Editing a nanobody against an SCP2 domain-containing protein

The starting design was a 114-residue nanobody (VHH) with this sequence: DVQLQESGGGLVQAGGSLRLSCAASGSISSLNIVGWWRQAPGKEREFVARILGGTRIKLADSVKGRFTISIDSAENTLALQMNRLKPEDTAVYYCFAVGERVYWGQGTQVTVSS

Its target was an SCP2 domain-containing protein from Paracoccaceae, possibly one domain of it: MQVDATKDFKRSREKVLAKFRSPERIEEVLRRMSIEATRIAEPPQPAWDCAIHWRDAPRNFRAVMTETVPHETIVLNITSDLATIVITCEFYDLPDDGCQVNATADITAKSMMMTMALQSMRLVKGKASDRLKRMITLIGQP

In silico complex, binder last:
């Protein structure tokens, strides 16, 4: 399952990248999105052990952030027992010293049962796209 | 836990070719990101190439047209074909992968003489 989001900022690519590179900013945004995060690795490749409550149960996952193409691409690799999520953020210059962030989330199930569950969830892709857009917006804003 | 081991480094004349390989203890195709970084003496580690999701290739501008990155699923190896080598390509080349954590190989020395 693939989900996309795009956000335009009235700030330079370098300023927006600085926000995405900040582990403190990432942790702040995760808290606002009701995700508990404990940092387990420091830059340049920070990582977190994370938890959410979903359907009245805690769900644990690990997130690893890597700037895979310097100044162009940041990837957040999210791993859990049930699925892998790879969020690829691409950064483009816009006129008037702006920046566009394109985010793509690729969700891959680790079991046949989760594969079938993800296929049945295609009607909720719009909500997932809105959450992805909210996340990149909160990270990249001043 | 994934262990990565590079091979194929060595000394080569400028204009020559070299092929690096990276063997993995687990399935390379199950890793979301695999690639190569390099570090020249006195410099910071720099990006060379990566494959995302087994199909999405990116190369550093400095190596485009000269280097090719690929996965050999049958051998469970990541490869870097390096052609038209320059003295500036002299570095320790590191295999890396991203899964539950970032995995690094120990590196293989590539030396390009003029």
């Amino acid at each position: 399952m693939q989900v996309d989001a795009t956000k335009d900022f009235k700030r330079s690519r370098e300023k927006v990248l600085a926000k995405f590179r900040s582990p403190e900013r990432i942790e702040e945004v995760l808290r606002r999105m009701s995700i508990e995060a404990t940092r387990i690795a420091e830059p340049p490749q920070p990582a977190w052990d994370c938890a959410i409550h979903w359907r009245d149960a805690p769900r644990n996952f690990r997130a690893v952030m890597t700037e895979t193409v310097p100044h162009e691409t940041i990837v957040l690799n999210i791993t859990s027992d049930l699925a892998t999520i790879v969020i690829t953020c691409e950064f483009y210059d816009l006129p008037d010293d702006g920046c566009q962030v394109n985010a793509t989330a690729d969700i891959t199930a680790k079991s046949m049962m989760m594969t079938m569950a993800l296929q049945s969830m295609r009607l909720v892709k719009g909500k997932a796209s809105d959450r992805l857009k909210r996340m990149i917006t909160l990270i990249g804003q001043p | 836990d994934v262990q990565l081991q590079e091979s194929g480094g060595g000394l080569v004349q400028a204009g020559g070719s070299l092929r690096l390989s990276c063997a993995a203890s687990g399935s390379i195709s199950s890793l979301n990101i695999v690639g190569w970084w390099r570090q020249a003496p006195g410099k910071e580690r720099e990006f060379v190439a990566r494959i995302l999701g087994g199909t999405r290739i990116k190369l550093a501008d400095s190596v485009k047209g000269r280097f090719t990155i690929s996965i050999d699923s049958a051998e469970n190896t990541l490869a870097l074909q390096m052609n038209r080598l320059k003295p500036e390509d002299t570095a320790v080349y590191y295999c890396f992968a991203v899964g539950e954590r970032v995995y690094w190989g120990q590196g293989t020395q590539v030396t390009v003489s003029s």

All structures and binding effects here were predicted by computation, and none was measured. Residues are numbered sequentially along each chain, without an antibody numbering scheme.

The nanobody sat mainly against the target's strands. In CDR1, N32 hydrogen-bonded to target N77, and I33 lay against target T68 and V75. Framework F47 covered target T68, V69 and P70. In CDR2, L52 met target V75, while R56 and K58 formed salt bridges with target D106 and E72, respectively. In CDR3, V98 rested on target V64 and N77, the G99 backbone hydrogen-bonded to that same N77, E100 touched target T79, and R101 lay near the like charge of target R62. Binder V102 and W104 met target Q45. This design was the first running best.

The first candidate, L52F+R56K in the binder's CDR2, was predicted to weaken binding greatly. L52 had rested on target V75 and R56 had paired with target D106, but the candidate could not be placed reliably. Lysine keeps the positive charge, so the bulkier ring at 52 seemed the likelier trouble, though the edits were not separated. Both were dropped.

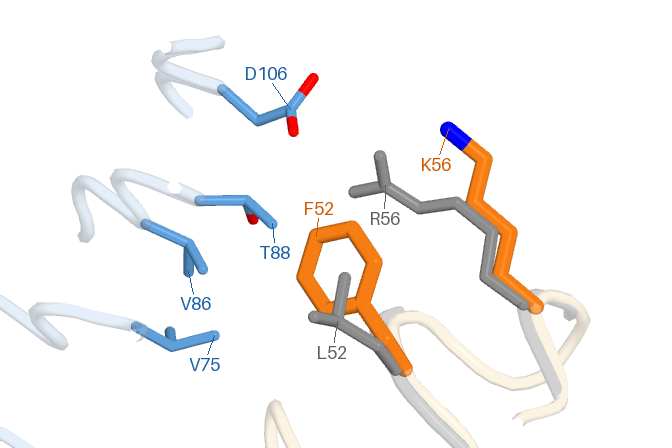
L52F+R56K laid onto the earlier pose near target V75, V86, T88 and D106, with old side chains gray, new ones orange and target residues blue. These views use one predicted model apiece and draw its polar contacts as dashes; the text counts only contacts that most of the models share.

The computed outcome of R50S+E100D was a loss of binding. R50 in CDR2 had only grazed target T68, V69 and T73, and E100 in CDR3 had touched target T79. Both side chains became shorter, and position 50 lost its charge. With no dependable pose, I could not assign the loss to either edit, and neither was kept.

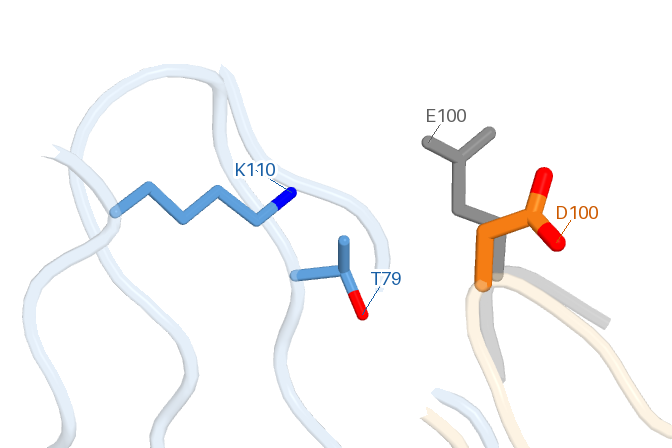
E100D laid onto the earlier pose, with target T79 and K110.

As I read the prediction, N32D in CDR1 was a loss for binding. The asparagine had hydrogen-bonded to target N77 and lain against target V86, whereas the aspartate version found no trustworthy pose. Aspartate has nearly the same shape but cannot donate a side-chain hydrogen bond, and its charge may have been costly beside a valine. The starting design remained the running best.

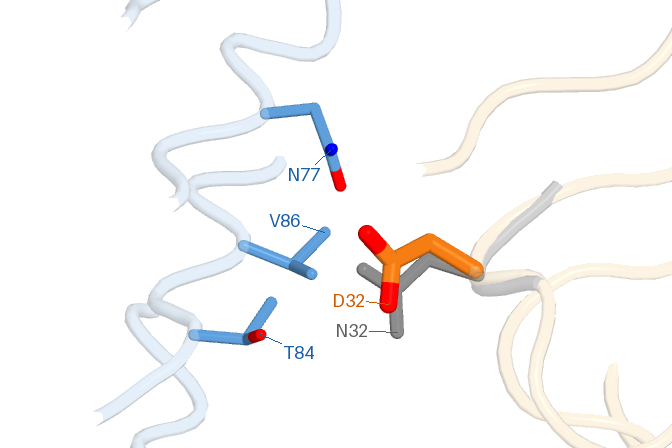
N32D laid onto the earlier pose, with target N77, T84 and V86.

N32S+R56K, in the binder's CDR1 and CDR2, was predicted to strengthen binding. S32 kept the hydrogen bond to target N77 but gave up the packing against that residue and V86. K56 kept the salt bridge to target D106, while binder W104 lost hold of target Q45. These contacts did not explain the gain, and neither edit could claim it alone. Still, lysine was evidently acceptable at 56, which added to my suspicion of L52F. This candidate became the running best.

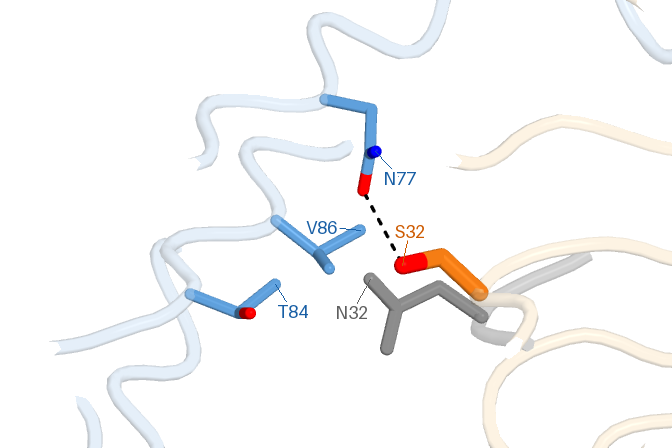
N32S, with target N77, T84 and V86.

The modelled outcome of E100Y in CDR3 was a large loss of binding. In the running best, the glutamate only brushed target R62, V64 and T79, and with tyrosine the pose became uncertain. The ring may have been too big for the site, or the negative charge may have been useful near target R62. E100 stayed.

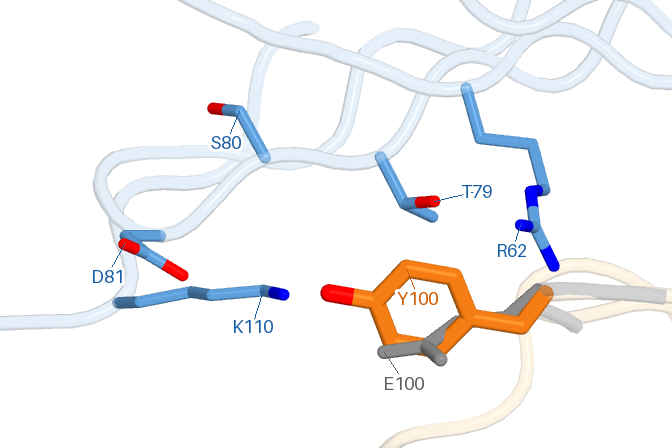
E100Y, with target R62, T79, S80, D81 and K110.

I took F96D, at the base of CDR3, as a predicted loss for binding. Neither residue made a consistent contact with the target, so the interface offered no explanation. Replacing an aromatic ring with a small charged group might have unsettled the support beneath the loop. The edit was discarded.

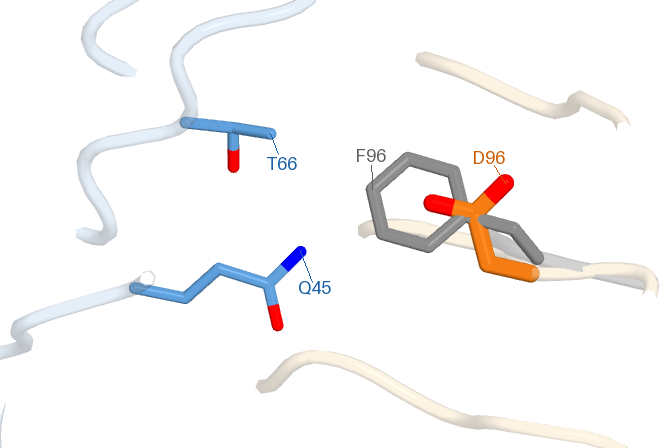
F96D, with target Q45 and T66.

K56E in the binder's CDR2 was expected to weaken binding sharply. The lysine had formed a salt bridge with target D106, and the glutamate version had no reliable placement. The reversal would set an acid opposite an acid, a plausible reason why this position accepted arginine or lysine but fared poorly with glutamate. K56 was retained.

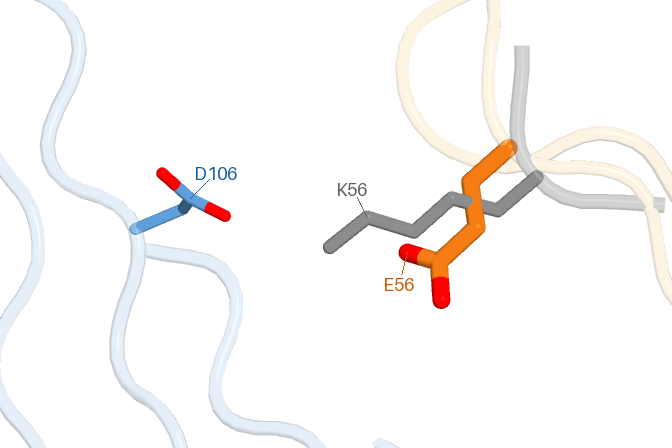
K56E, with target D106.

For G99S in CDR3, the computed outcome was a large loss of binding. The glycine had hydrogen-bonded to target N77 through its backbone, and with serine no convincing pose emerged. Glycine allows close approaches and backbone angles that other residues disfavor, so even a small side chain may have disrupted this contact. The running best was unchanged.

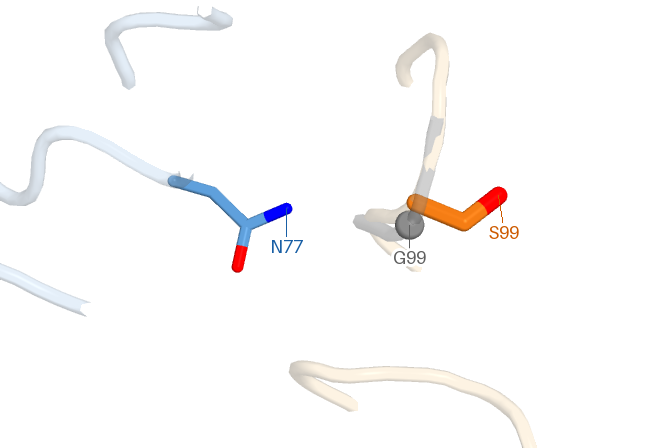
G99S, with target N77.

By my reading, S32T in CDR1 was a predicted gain for binding. Threonine kept serine's hydrogen bond to target N77 and restored the packing against target N77 and V86. Its extra methyl group probably filled space that serine had left open, while the neutral hydroxyl still served the polar partner. T32 was carried forward in the new running best.

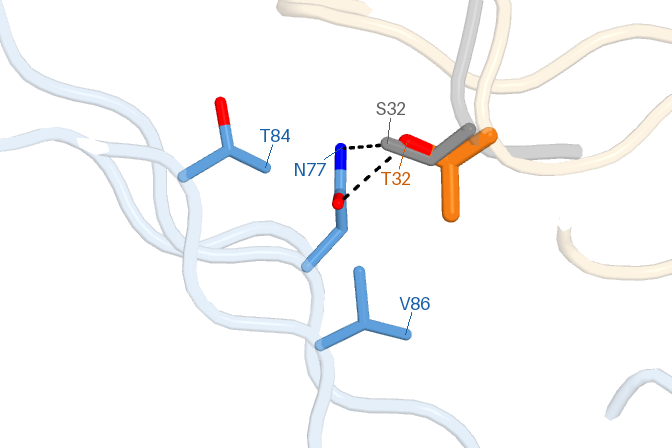
S32T, with target N77, T84 and V86.

K56F+F96L, in the binder's CDR2 and CDR3, was predicted to weaken binding severely. In the running best, K56 paired with target D106 and F96 now lay against target T66. The candidate could not be positioned with confidence. Phenylalanine cannot form a salt bridge, and leucine offers less surface than the ring it replaced, so either edit could have contributed. Neither was kept.

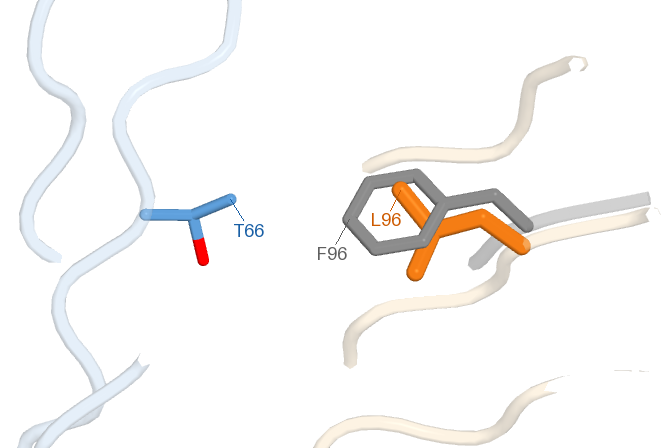
F96L, with target T66.

The predicted outcome of K58R in CDR2 was a gain in binding. Like the lysine, arginine lay along target V69 and formed a salt bridge with target E72. The partners were unchanged, so I could only infer that the longer reach and broad guanidinium group met the carboxylate more favorably. This candidate became the running best.

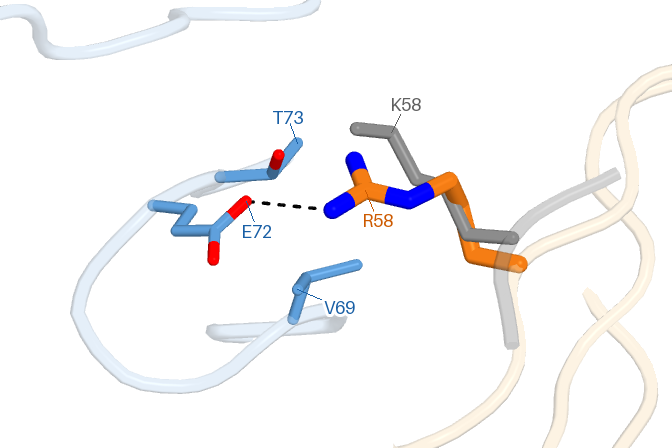
K58R, with target V69, E72 and T73.

To my eye, the prediction for T32Q+R101M was a non-event for binding. In CDR1, Q32 lost the hydrogen bond to target N77, though it still touched N77 and V86 and also reached target T84. In CDR3, M101 replaced a like-charge encounter with target R62 by packing against it. A cost at one site may have offset a benefit at the other, or both may have mattered little. The running best kept T32 and R101.

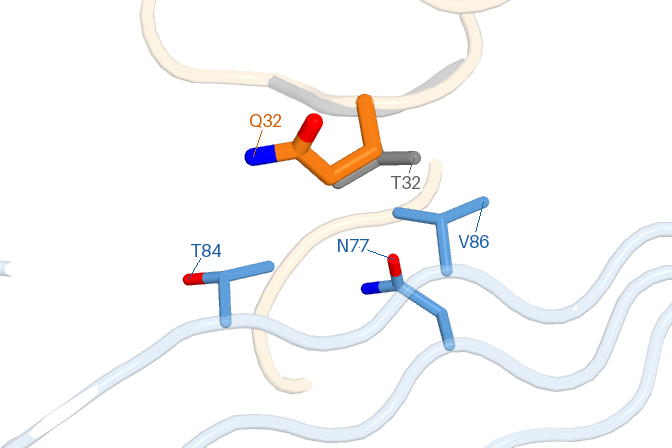
T32Q, with target N77, T84 and V86.

I33V+E100D, in the binder's CDR1 and CDR3, was computed to strengthen binding. V33 stayed against target T68 but lost isoleucine's contact with target V75. D100 remained peripheral, skimming target N77 as well as R62, V64 and T79. The clearest change was at unedited binder R50, which gained a hydrogen bond to target T68 and settled against T68 and V69. The shorter side chains may have let the surfaces seat differently, though neither edit was isolated. Since E100D was acceptable here, R50S looked the likelier cause of that earlier pair's loss. Both new edits entered the running best.

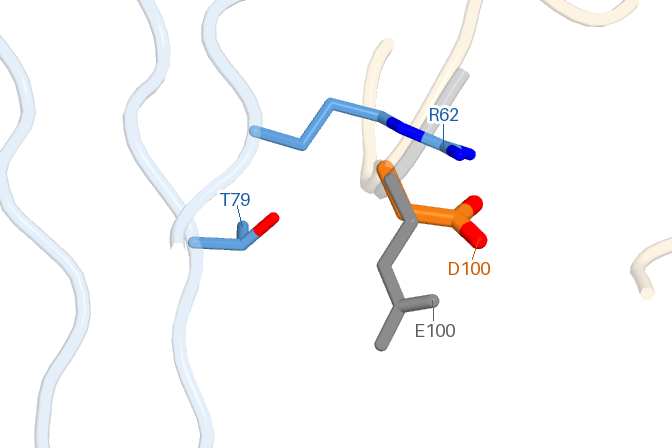
E100D, with target R62 and T79.

The expected outcome of V98F in CDR3 was a large loss of binding. The valine had by now come to rest on target T66, and phenylalanine spread across target V64, M65, T66, V75 and N77. However, binder R50 lost its hydrogen bond and packing with target T68, and binder L52 lost target V75. The ring seemed to act as a wedge, gaining local contact at the expense of CDR2. V98 stayed.

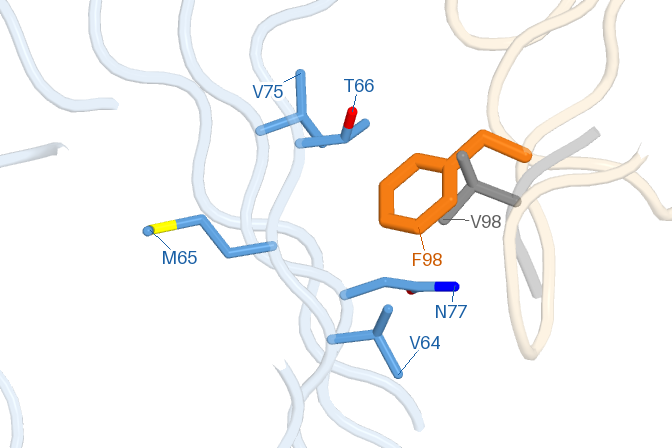
V98F, with target V64, M65, T66, V75 and N77.

I read L52Q+V98F as a large predicted loss for binding. In CDR2, glutamine traded leucine's nonpolar contact with target V75 and T88 for a hydrogen bond to T88. F98 covered the same broad patch as before, and binder R50 again came away from target T68. V98F had produced a large loss by itself, so I could say little about L52Q except that it did not rescue the design. The pair was dropped.

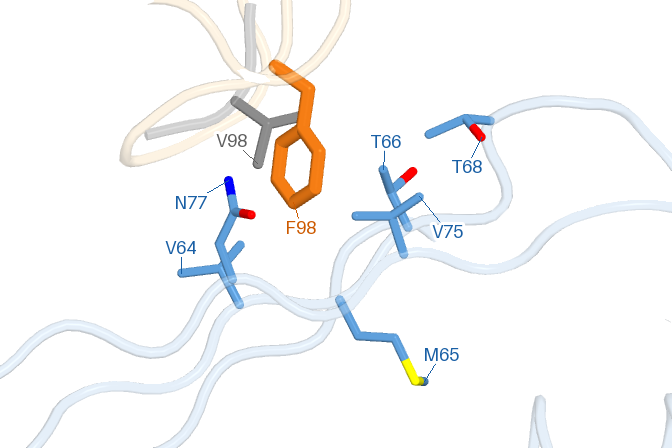
V98F, with target V64, M65, T66, T68, V75 and N77.

The overall best carried N32T+I33V+R56K+K58R+E100D relative to the start. It was predicted to bind far better, and its modelled interface was confident. Its sequence was: DVQLQESGGGLVQAGGSLRLSCAASGSISSLTVVGWWRQAPGKEREFVARILGGTKIRLADSVKGRFTISIDSAENTLALQMNRLKPEDTAVYYCFAVGDRVYWGQGTQVTVSS

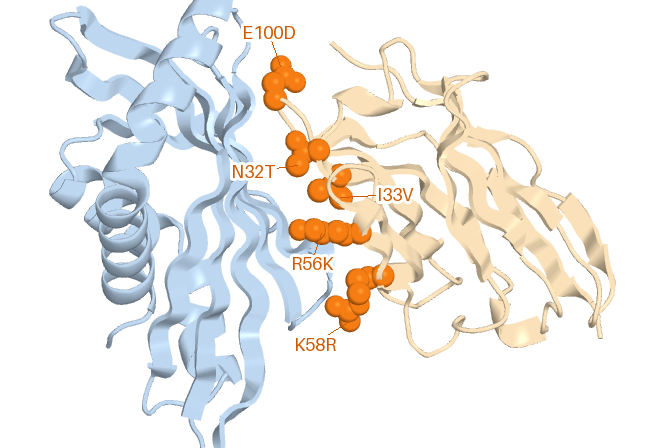
The whole final complex, with the target pale blue, the binder pale orange and the side chains that differ from the start as orange spheres.

The predictions favored a close fit to the target's strands, using compact side chains in CDR1 and CDR3. Target N77 was served by a small neutral hydrogen-bonding residue at binder 32, with threonine also reaching target V86, and by the backbone of glycine at binder 99. The best design placed binder V33 on target T68, V98 on T66, L52 on V75 and T88, F47 on V69 and P70, and V102 on Q45, although positions 47 and 102 were never varied.

In CDR2, the predictions favored positive side chains: arginine at 58 for target E72, and arginine at 50 to hydrogen-bond with target T68. A positive residue was also preferred at 56, though its bridge to target D106 was not among the final design's contacts. A small acid was acceptable at binder 100, and phenylalanine was best left at 96. The predictions argued against acids at binder 32, 56 and 96, serine at 99, and aromatic rings at 98, 100 and probably 52. Extra contact from a large side chain was no advantage when its neighbors lost their hold.